Mutating a nanobody against a DUF2255 family protein

Target, a DUF2255 family protein from Halobacteria: MTEWSLPDGWTVWSDEDGGRTVLVFRPDVFDGADFPAPCLPTIYVSRRSPGTRLRQRDRTAGPWHVSLSLEPEVRVAAADETVDTRREAVAAATRLAERFANGEVAYRDAYQVPREDYLDELDRLTN

Starting nanobody (numbered sequentially along the chain): DVQLQASGGGSVQAGGSLRLSCVASQNISNVLFVGWYRQVPGSQRERVALILIDNIIYAGSVEGRFTISRDNAKNSIYLQMNNLKPEDSAVYYCRADIYGDYWGQGTQVTVSS

In silico complex, binder last:
Amino acid sequence: MTEWSLPDGWTVWSDEDGGRTVLVFRPDVFDGADFPAPCLPTIYVSRRSPGTRLRQRDRTAGPWHVSLSLEPEVRVAAADETVDTRREAVAAATRLAERFANGEVAYRDAYQVPREDYLDELDRLTN
Amino acid sequence: DVQLQASGGGSVQAGGSLRLSCVASQNISNVLFVGWYRQVPGSQRERVALILIDNIIYAGSVEGRFTISRDNAKNSIYLQMNNLKPEDSAVYYCRADIYGDYWGQGTQVTVSS
């Protein structure tokens, strides 16, 4: 199990052995009560399967992907990273969580339609 | 390798009901989200209903008429669609975040006036 050192506001939702890690930002705020859209900033750490014809026992083989989504359909493409190892991916995800918490991620650029209540709350929480 | 098998589509008259089912090949108890989306030809796929963590979210056009649910013991996701309208005609896709972002193959819903 990976021990995560995350900035305030980020928690580990799931950390599956050999699989995906999911980090979520302020699920106590983004709980559906005040935001009717599925608003929950989420960082994913995952690897690609080598393919169905390959054995899946090489759980440390790259590449590993780190990504940020603001809603299930809204990814912050500029935050994407691909690295060779899980350790590198954990470090990249931690840095991304820190940048997000410090207001250094331009999340408004991911939207072409209004999400003002959500984006204003993100501004408030990352100030 | 996760597979989602969608079923339950068909043709009904306006005001009718359908129940869509989606069976996952793996456990869905701890996934981040499960949901239903729909697409008409020539349009972008739209979110219809989603369970995100413990929160259920509906598109405004279906709220009060559609109900999403899941049965973790059966690895299944459902969409109960009541009071169907011709505007609900589309291919419906289930989606689940199970060690990755997976989509079902789709099931056609056709609502005639």

All structures and binding outcomes here are predicted from models of the complex, not measured.

Trial 1. Q: The binder's Ile53, in CDR2, rests against the target's Trp13 and Leu40. How does I53L compare with the parent, meaning the best design so far? A: It is predicted to bind more weakly, so the parent stays. The model cannot place the variant reliably. Leucine is as large and as hydrophobic as isoleucine but branches farther from the backbone, so shape may matter here.

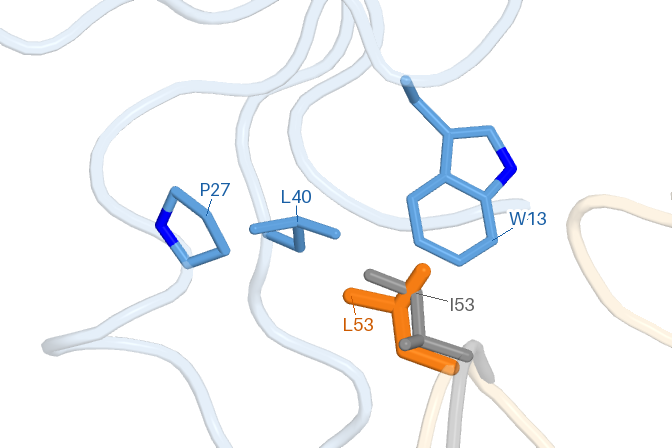
I53L laid onto the parent's pose near target Trp13, Pro27 and Leu40, with the old side chain gray, the new one orange and target residues blue. Dashes in these pictures mark polar contacts in a single prediction; the text goes by what most predictions agree on, which may be fewer bonds.

Trial 2. Q: In CDR1, the binder's Phe33 lies against the target's Pro72. What does F33V do? A: The calculation strongly disfavors it, and it is dropped. No dependable pose emerges. Aromatic rings stack well on proline, and the much smaller valine probably cannot supply that surface.

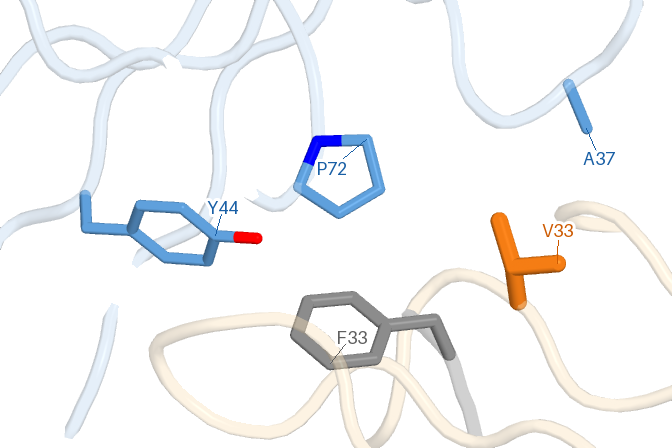
F33V with target Ala37, Tyr44 and Pro72.

Trial 3. Q: N30I+F33S changes two CDR1 residues: Asn30, which grazes the target's Trp13, and Phe33, the partner of target Pro72. How does the pair fare? A: Predicted binding is far weaker, and neither mutation is kept. The variant's placement is uncertain. Losing the ring could be enough, given trial 2, but the effect of N30I cannot be separated out.

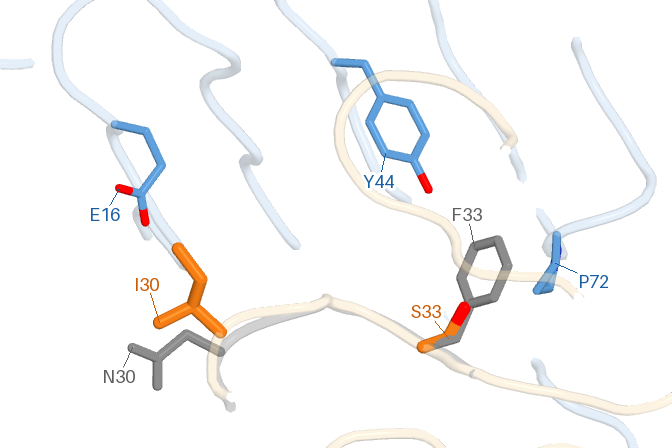
N30I+F33S laid onto the parent's pose, with target Glu16, Tyr44 and Pro72.

Trial 4. Q: The binder's Asp101, in CDR3, has no consistent contact with the target. What follows from D101A? A: This variant is predicted to bind much more weakly, and the parent stands. There is no trustworthy pose, and the parent's contacts do not explain the loss. The aspartate might help hold CDR3 in shape.

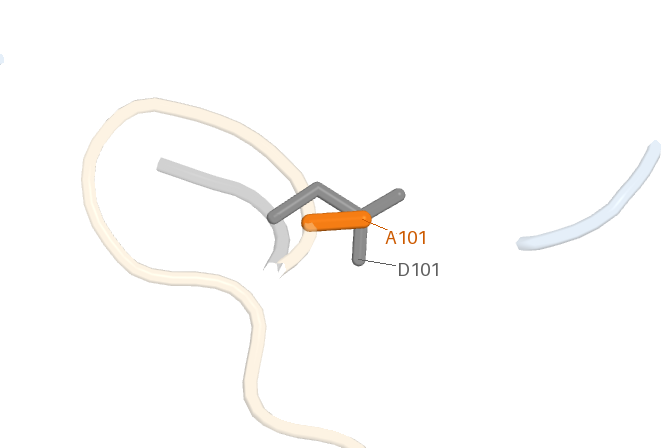
D101A laid onto the parent's pose, with no target residue near enough to draw.

Trial 5. Q: The binder's Leu32 touches the target's Trp13, Thr42 and Tyr44, while its Ile53 touches Trp13 and Leu40. What is the effect of L32K+I53E? A: The pair is heavily disfavored by the calculation and is set aside. The model settles on no clear binding arrangement. Both mutations bring charge to a largely hydrophobic patch, where shedding water is probably costly, though either could account for the loss.

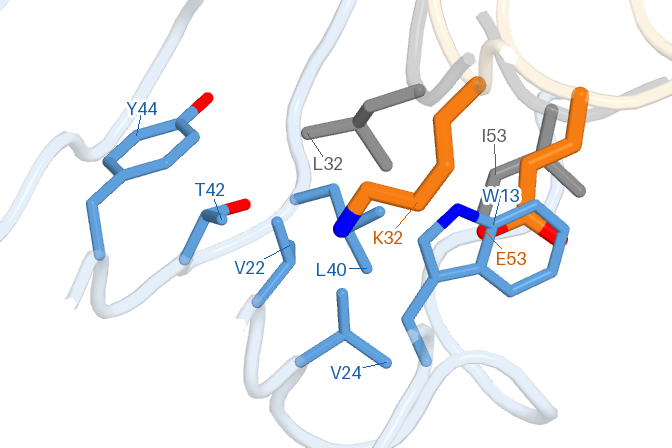
L32K+I53E laid onto the parent's pose, with target Trp13, Val22, Val24, Leu40, Thr42 and Tyr44.

Trial 6. Q: The binder's Ile57, in CDR2, sits against the target's Ala37 and Pro38, and its Tyr99, in CDR3, against Glu16. Where does I57S+Y99D lead? A: It is predicted to bind more tightly and becomes the parent. Ser57 keeps both contacts. Asp99 lies near the like charge of Glu16, normally a drawback, but its backbone hydrogen-bonds to target Arg48, as does binder Tyr102. The binder's Leu52 and Asn55 also reach Ala37. These additions may outweigh the repulsion, but neither mutation can be credited alone.

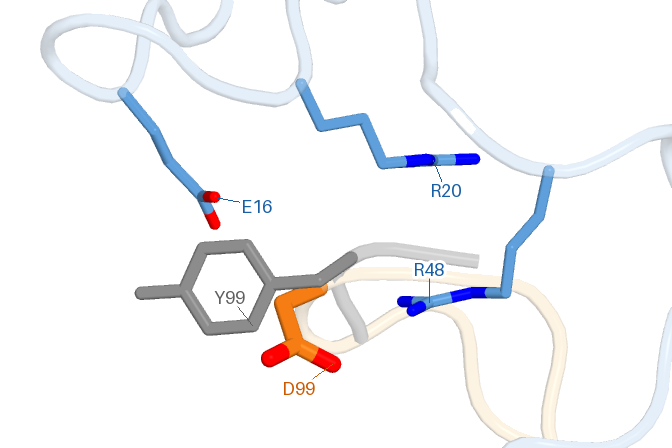
Y99D with target Glu16, Arg20 and Arg48.

Trial 7. Q: In CDR2, Leu52 contacts the target's Ala37, Pro38, Leu40 and Pro72. Nearby, binder Asn55 hydrogen-bonds to the backbone of target Asp31 and touches Asp31, Gly32 and Ala37. What happens with L52K+N55M? A: Predicted binding falls sharply, so the parent is retained. Lys52 hydrogen-bonds to the backbone of Pro38 and Leu40 but loses Ala37 and Pro72. Met55 touches Ala37 and Leu40 without the bond to Asp31, and both bonds to target Arg48 disappear. A charge on a nonpolar surface and a lost hydrogen-bond donor are both plausible causes.

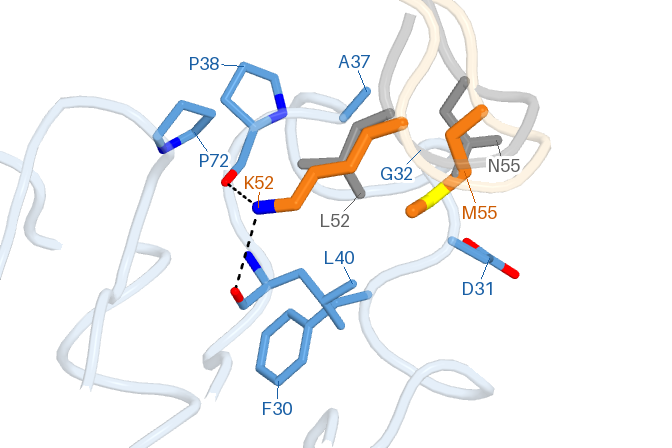
L52K+N55M with target Asp31, Gly32, Ala37, Pro38, Leu40 and Pro72.

Trial 8. Q: F33E+D101K replaces the binder's ring on target Pro72 with an acid and reverses the charge of Asp101, which has no steady target partner. How is it judged? A: The calculation disfavors it by a wide margin, and it goes no further. No reliable pose is found. Both positions have already proved sensitive individually, so either mutation could be responsible.

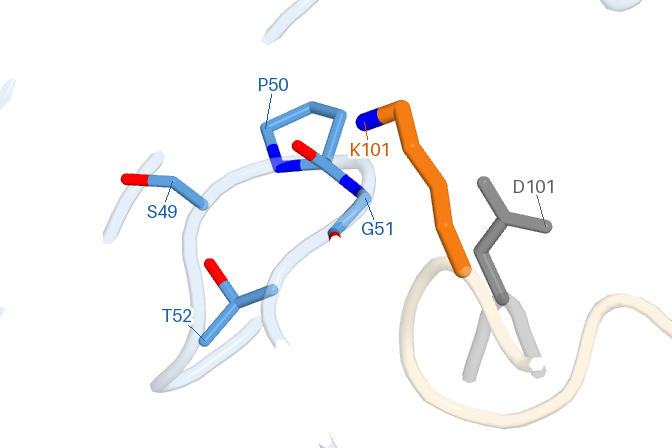
D101K laid onto the parent's pose, with target Ser49, Pro50, Gly51 and Thr52.

Trial 9. Q: The binder's Asn55 bonds to the backbone of target Asp31, and its Ser57 touches Ala37 and Pro38. What comes of N55Y+S57I? A: Much weaker binding is predicted, and the parent is unchanged. The variant cannot be positioned with confidence. Since the starting design accommodates Ile57, suspicion falls on Tyr55, whose rigid ring may fit this target loop poorly, but the trial does not isolate it.

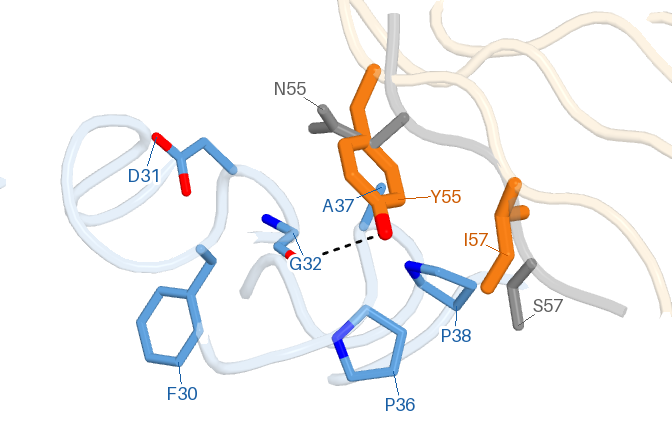
N55Y+S57I with target Phe30, Asp31, Gly32, Pro36, Ala37 and Pro38.

Trial 10. Q: In CDR3, the binder's Asp97 forms a salt bridge with the target's Arg20. What does D97N, similar in size but neutral, do? A: It is disfavored by the calculation and is not kept. Asn97 hydrogen-bonds to Arg20, as does the backbone of binder Ile98. However, the salt bridge is gone, along with the bonds to target Arg48 and the contact between binder Ser57 and Pro38. Neutral hydrogen bonds seem an incomplete substitute for the charge pair.

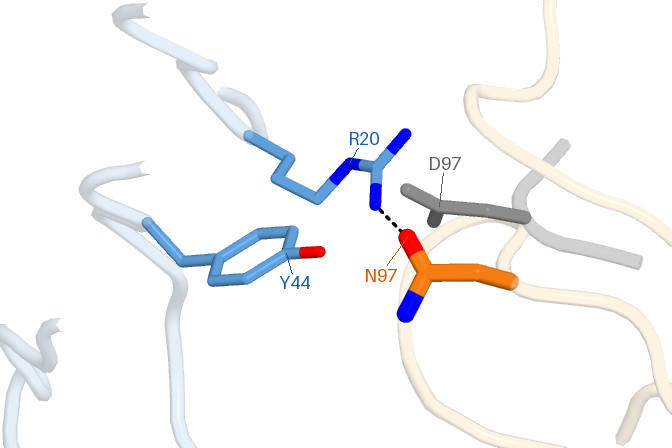
D97N with target Arg20 and Tyr44.

Trial 11. Q: The binder's Leu32 lies on the target's Trp13 and Tyr44, and its Tyr102, in CDR3, hydrogen-bonds to Arg48. How does L32I+Y102I compare? A: The variant is predicted to bind more weakly, leaving the parent in place. Ile32 keeps both partners and adds Val22, and binder Asp97 comes against Tyr44. Ile102 only brushes target Thr52, while binder Asn55 and Ser57 lose Ala37. Removing the hydroxyl that bonded to Arg48 may be the cost, although L32I could contribute.

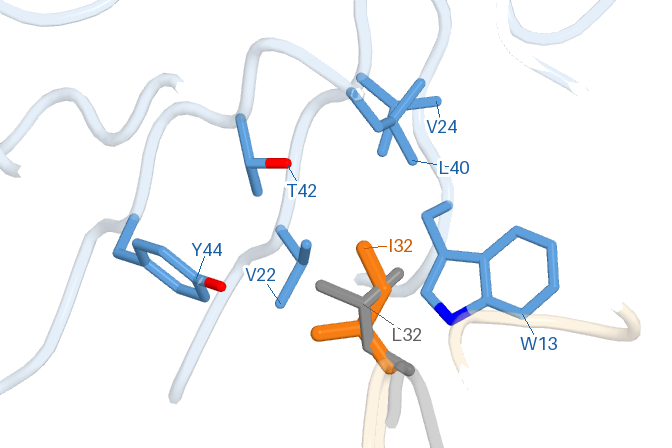
L32I with target Trp13, Val22, Val24, Leu40, Thr42 and Tyr44.

Trial 12. Q: The binder's Asn55 hydrogen-bonds to the backbone of target Asp31 and touches Asp31, Gly32 and Ala37. What is the result of N55R? A: The calculation favors it, making it the new parent. Arg55 keeps those contacts and adds hydrogen bonds to the backbone of Pro27 and Phe30, though binder Ser57 loses Ala37. Arginine is long and flexible and carries several donors, which probably lets it reach backbone carbonyls that asparagine cannot.

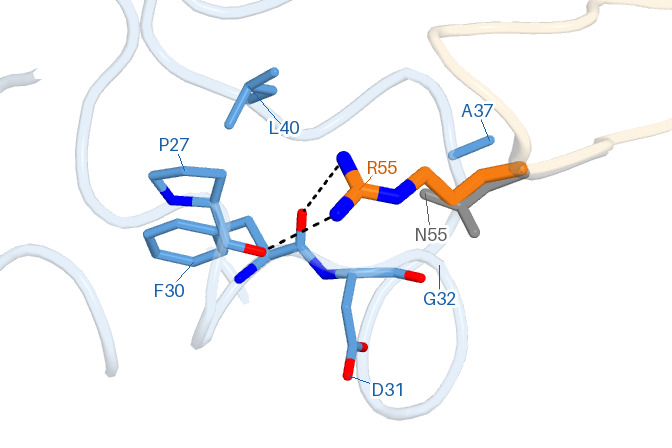
N55R with target Pro27, Phe30, Asp31, Gly32, Ala37 and Leu40.

Trial 13. Q: Val31 in CDR1 only skims the target's Trp13, and Ile98 in CDR3 only skims Arg20. What does V31A+I98L bring? A: Tighter binding is predicted, and both mutations pass into the parent. Ala31 still hardly touches Trp13, while the backbone of Leu98 now hydrogen-bonds to Arg20. Each mutation removes a branch next to the backbone, which may let the loops settle more easily. Their separate contributions are unknown.

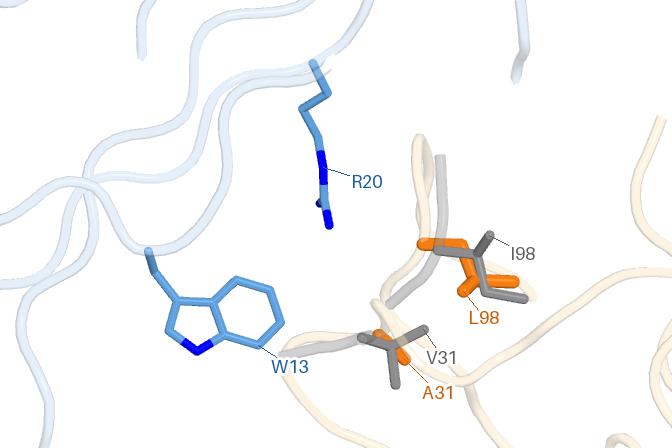
V31A+I98L with target Trp13 and Arg20.

Trial 14. Q: The binder's Leu52 nestles among the target's Ala37, Pro38, Leu40 and Pro72. How does L52Y fare? A: It is strongly disfavored by the calculation and is discarded. Tyr52 keeps both prolines and hydrogen-bonds to Thr42 and the Leu40 backbone, and the backbone of binder Asn30 bonds to Arg20. Meanwhile, binder Leu32 loses Thr42, Arg55 loses Gly32, and Leu98 loses its bond to Arg20. The larger ring probably shifts the interface at a cost the new bonds cannot repay.

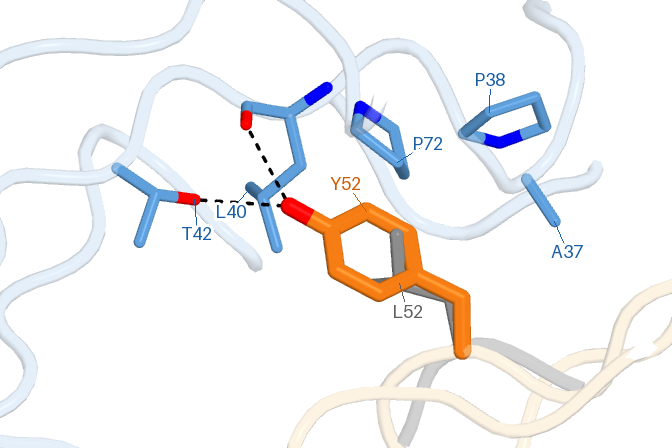
L52Y with target Ala37, Pro38, Leu40, Thr42 and Pro72.

Trial 15. Q: In the current parent, Asp97 makes a salt bridge and a backbone hydrogen bond with the target's Arg20, and it both touches and hydrogen-bonds to Tyr44. What does D97E change? A: The mutant is predicted to bind more weakly, so aspartate stays. Glu97 retains the salt bridge and still touches Tyr44 but loses both hydrogen bonds. Together with trial 10, this suggests that the site needs both a negative charge and a short reach.

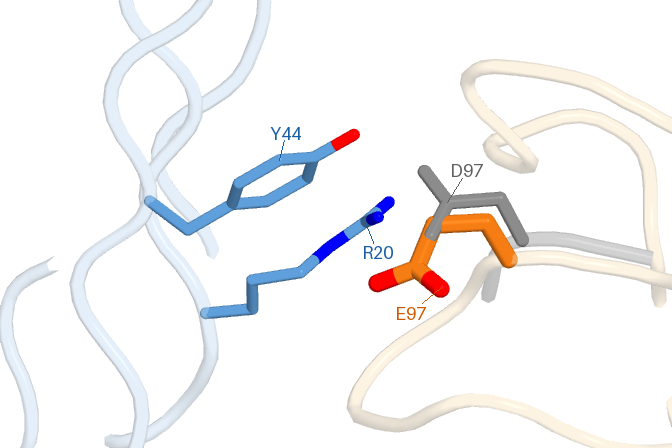
D97E with target Arg20 and Tyr44.

Trial 16. Q: L52I substitutes an isomer for the binder's leucine that contacts target Ala37, Pro38, Leu40 and Pro72. What is the outcome? A: The calculation finds it about level with the parent, which is kept. Ile52 holds Ala37 and Leu40 but loses the prolines, while binder Ile53 gains a contact with Leu40. An aliphatic side chain of this size appears sufficient, even when the details of packing change.

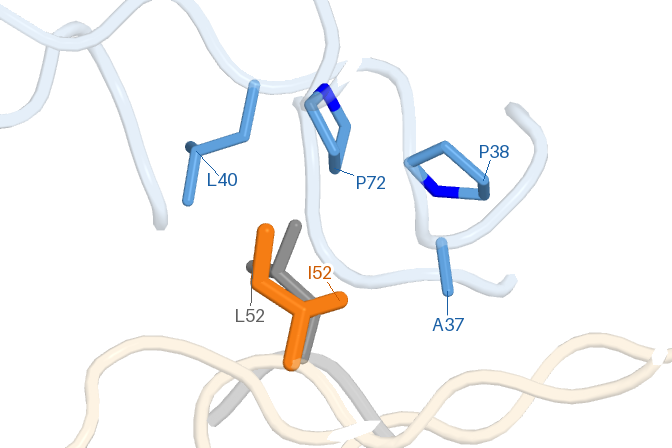
L52I with target Ala37, Pro38, Leu40 and Pro72.

The best design overall comes from trial 13 and carries V31A+N55R+I57S+I98L+Y99D. It has a confidently modelled interface and is predicted to bind much more tightly than the starting nanobody.

Final sequence: DVQLQASGGGSVQAGGSLRLSCVASQNISNALFVGWYRQVPGSQRERVALILIDRISYAGSVEGRFTISRDNAKNSIYLQMNNLKPEDSAVYYCRADLDGDYWGQGTQVTVSS

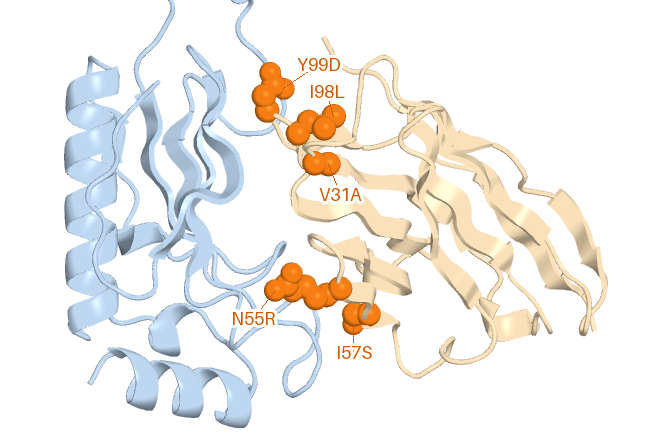
The whole final complex, with the target pale blue, the binder pale orange and the side chains that differ from the start as orange spheres.

Against this target, the predictions favor a hydrophobic center of closely fitting side chains. Binder Leu32 covers the target's Trp13, Val22, Thr42 and Tyr44, and Ile53, preferred over leucine, also meets Trp13. The binder's Phe33 and Leu50 lie on target Pro72, and position 52 suits leucine or isoleucine beside Ala37 and Leu40. A small serine is enough at binder position 57, next to target Pro38.

Around that center, the predictions favor precisely placed polar groups. Binder Arg55 bonds to the target backbone at Pro27 and Phe30. A short acid at binder position 97 engages the target's Arg20 and Tyr44, with the Leu98 backbone also bonding to Arg20. The binder's Tyr37, Arg47 and Arg95 converge on target Glu73, and Arg47 also pairs with Glu71, although no trial tests these positions.

The calculations argue against removing the binder's Phe33 ring, putting tyrosine at 52, and lengthening or neutralizing Asp97. Charges at 32, 52 and 53 also look unfavorable, though they appear only in paired mutations. Asp101 is best left alone, even though it has no steady contact with the target.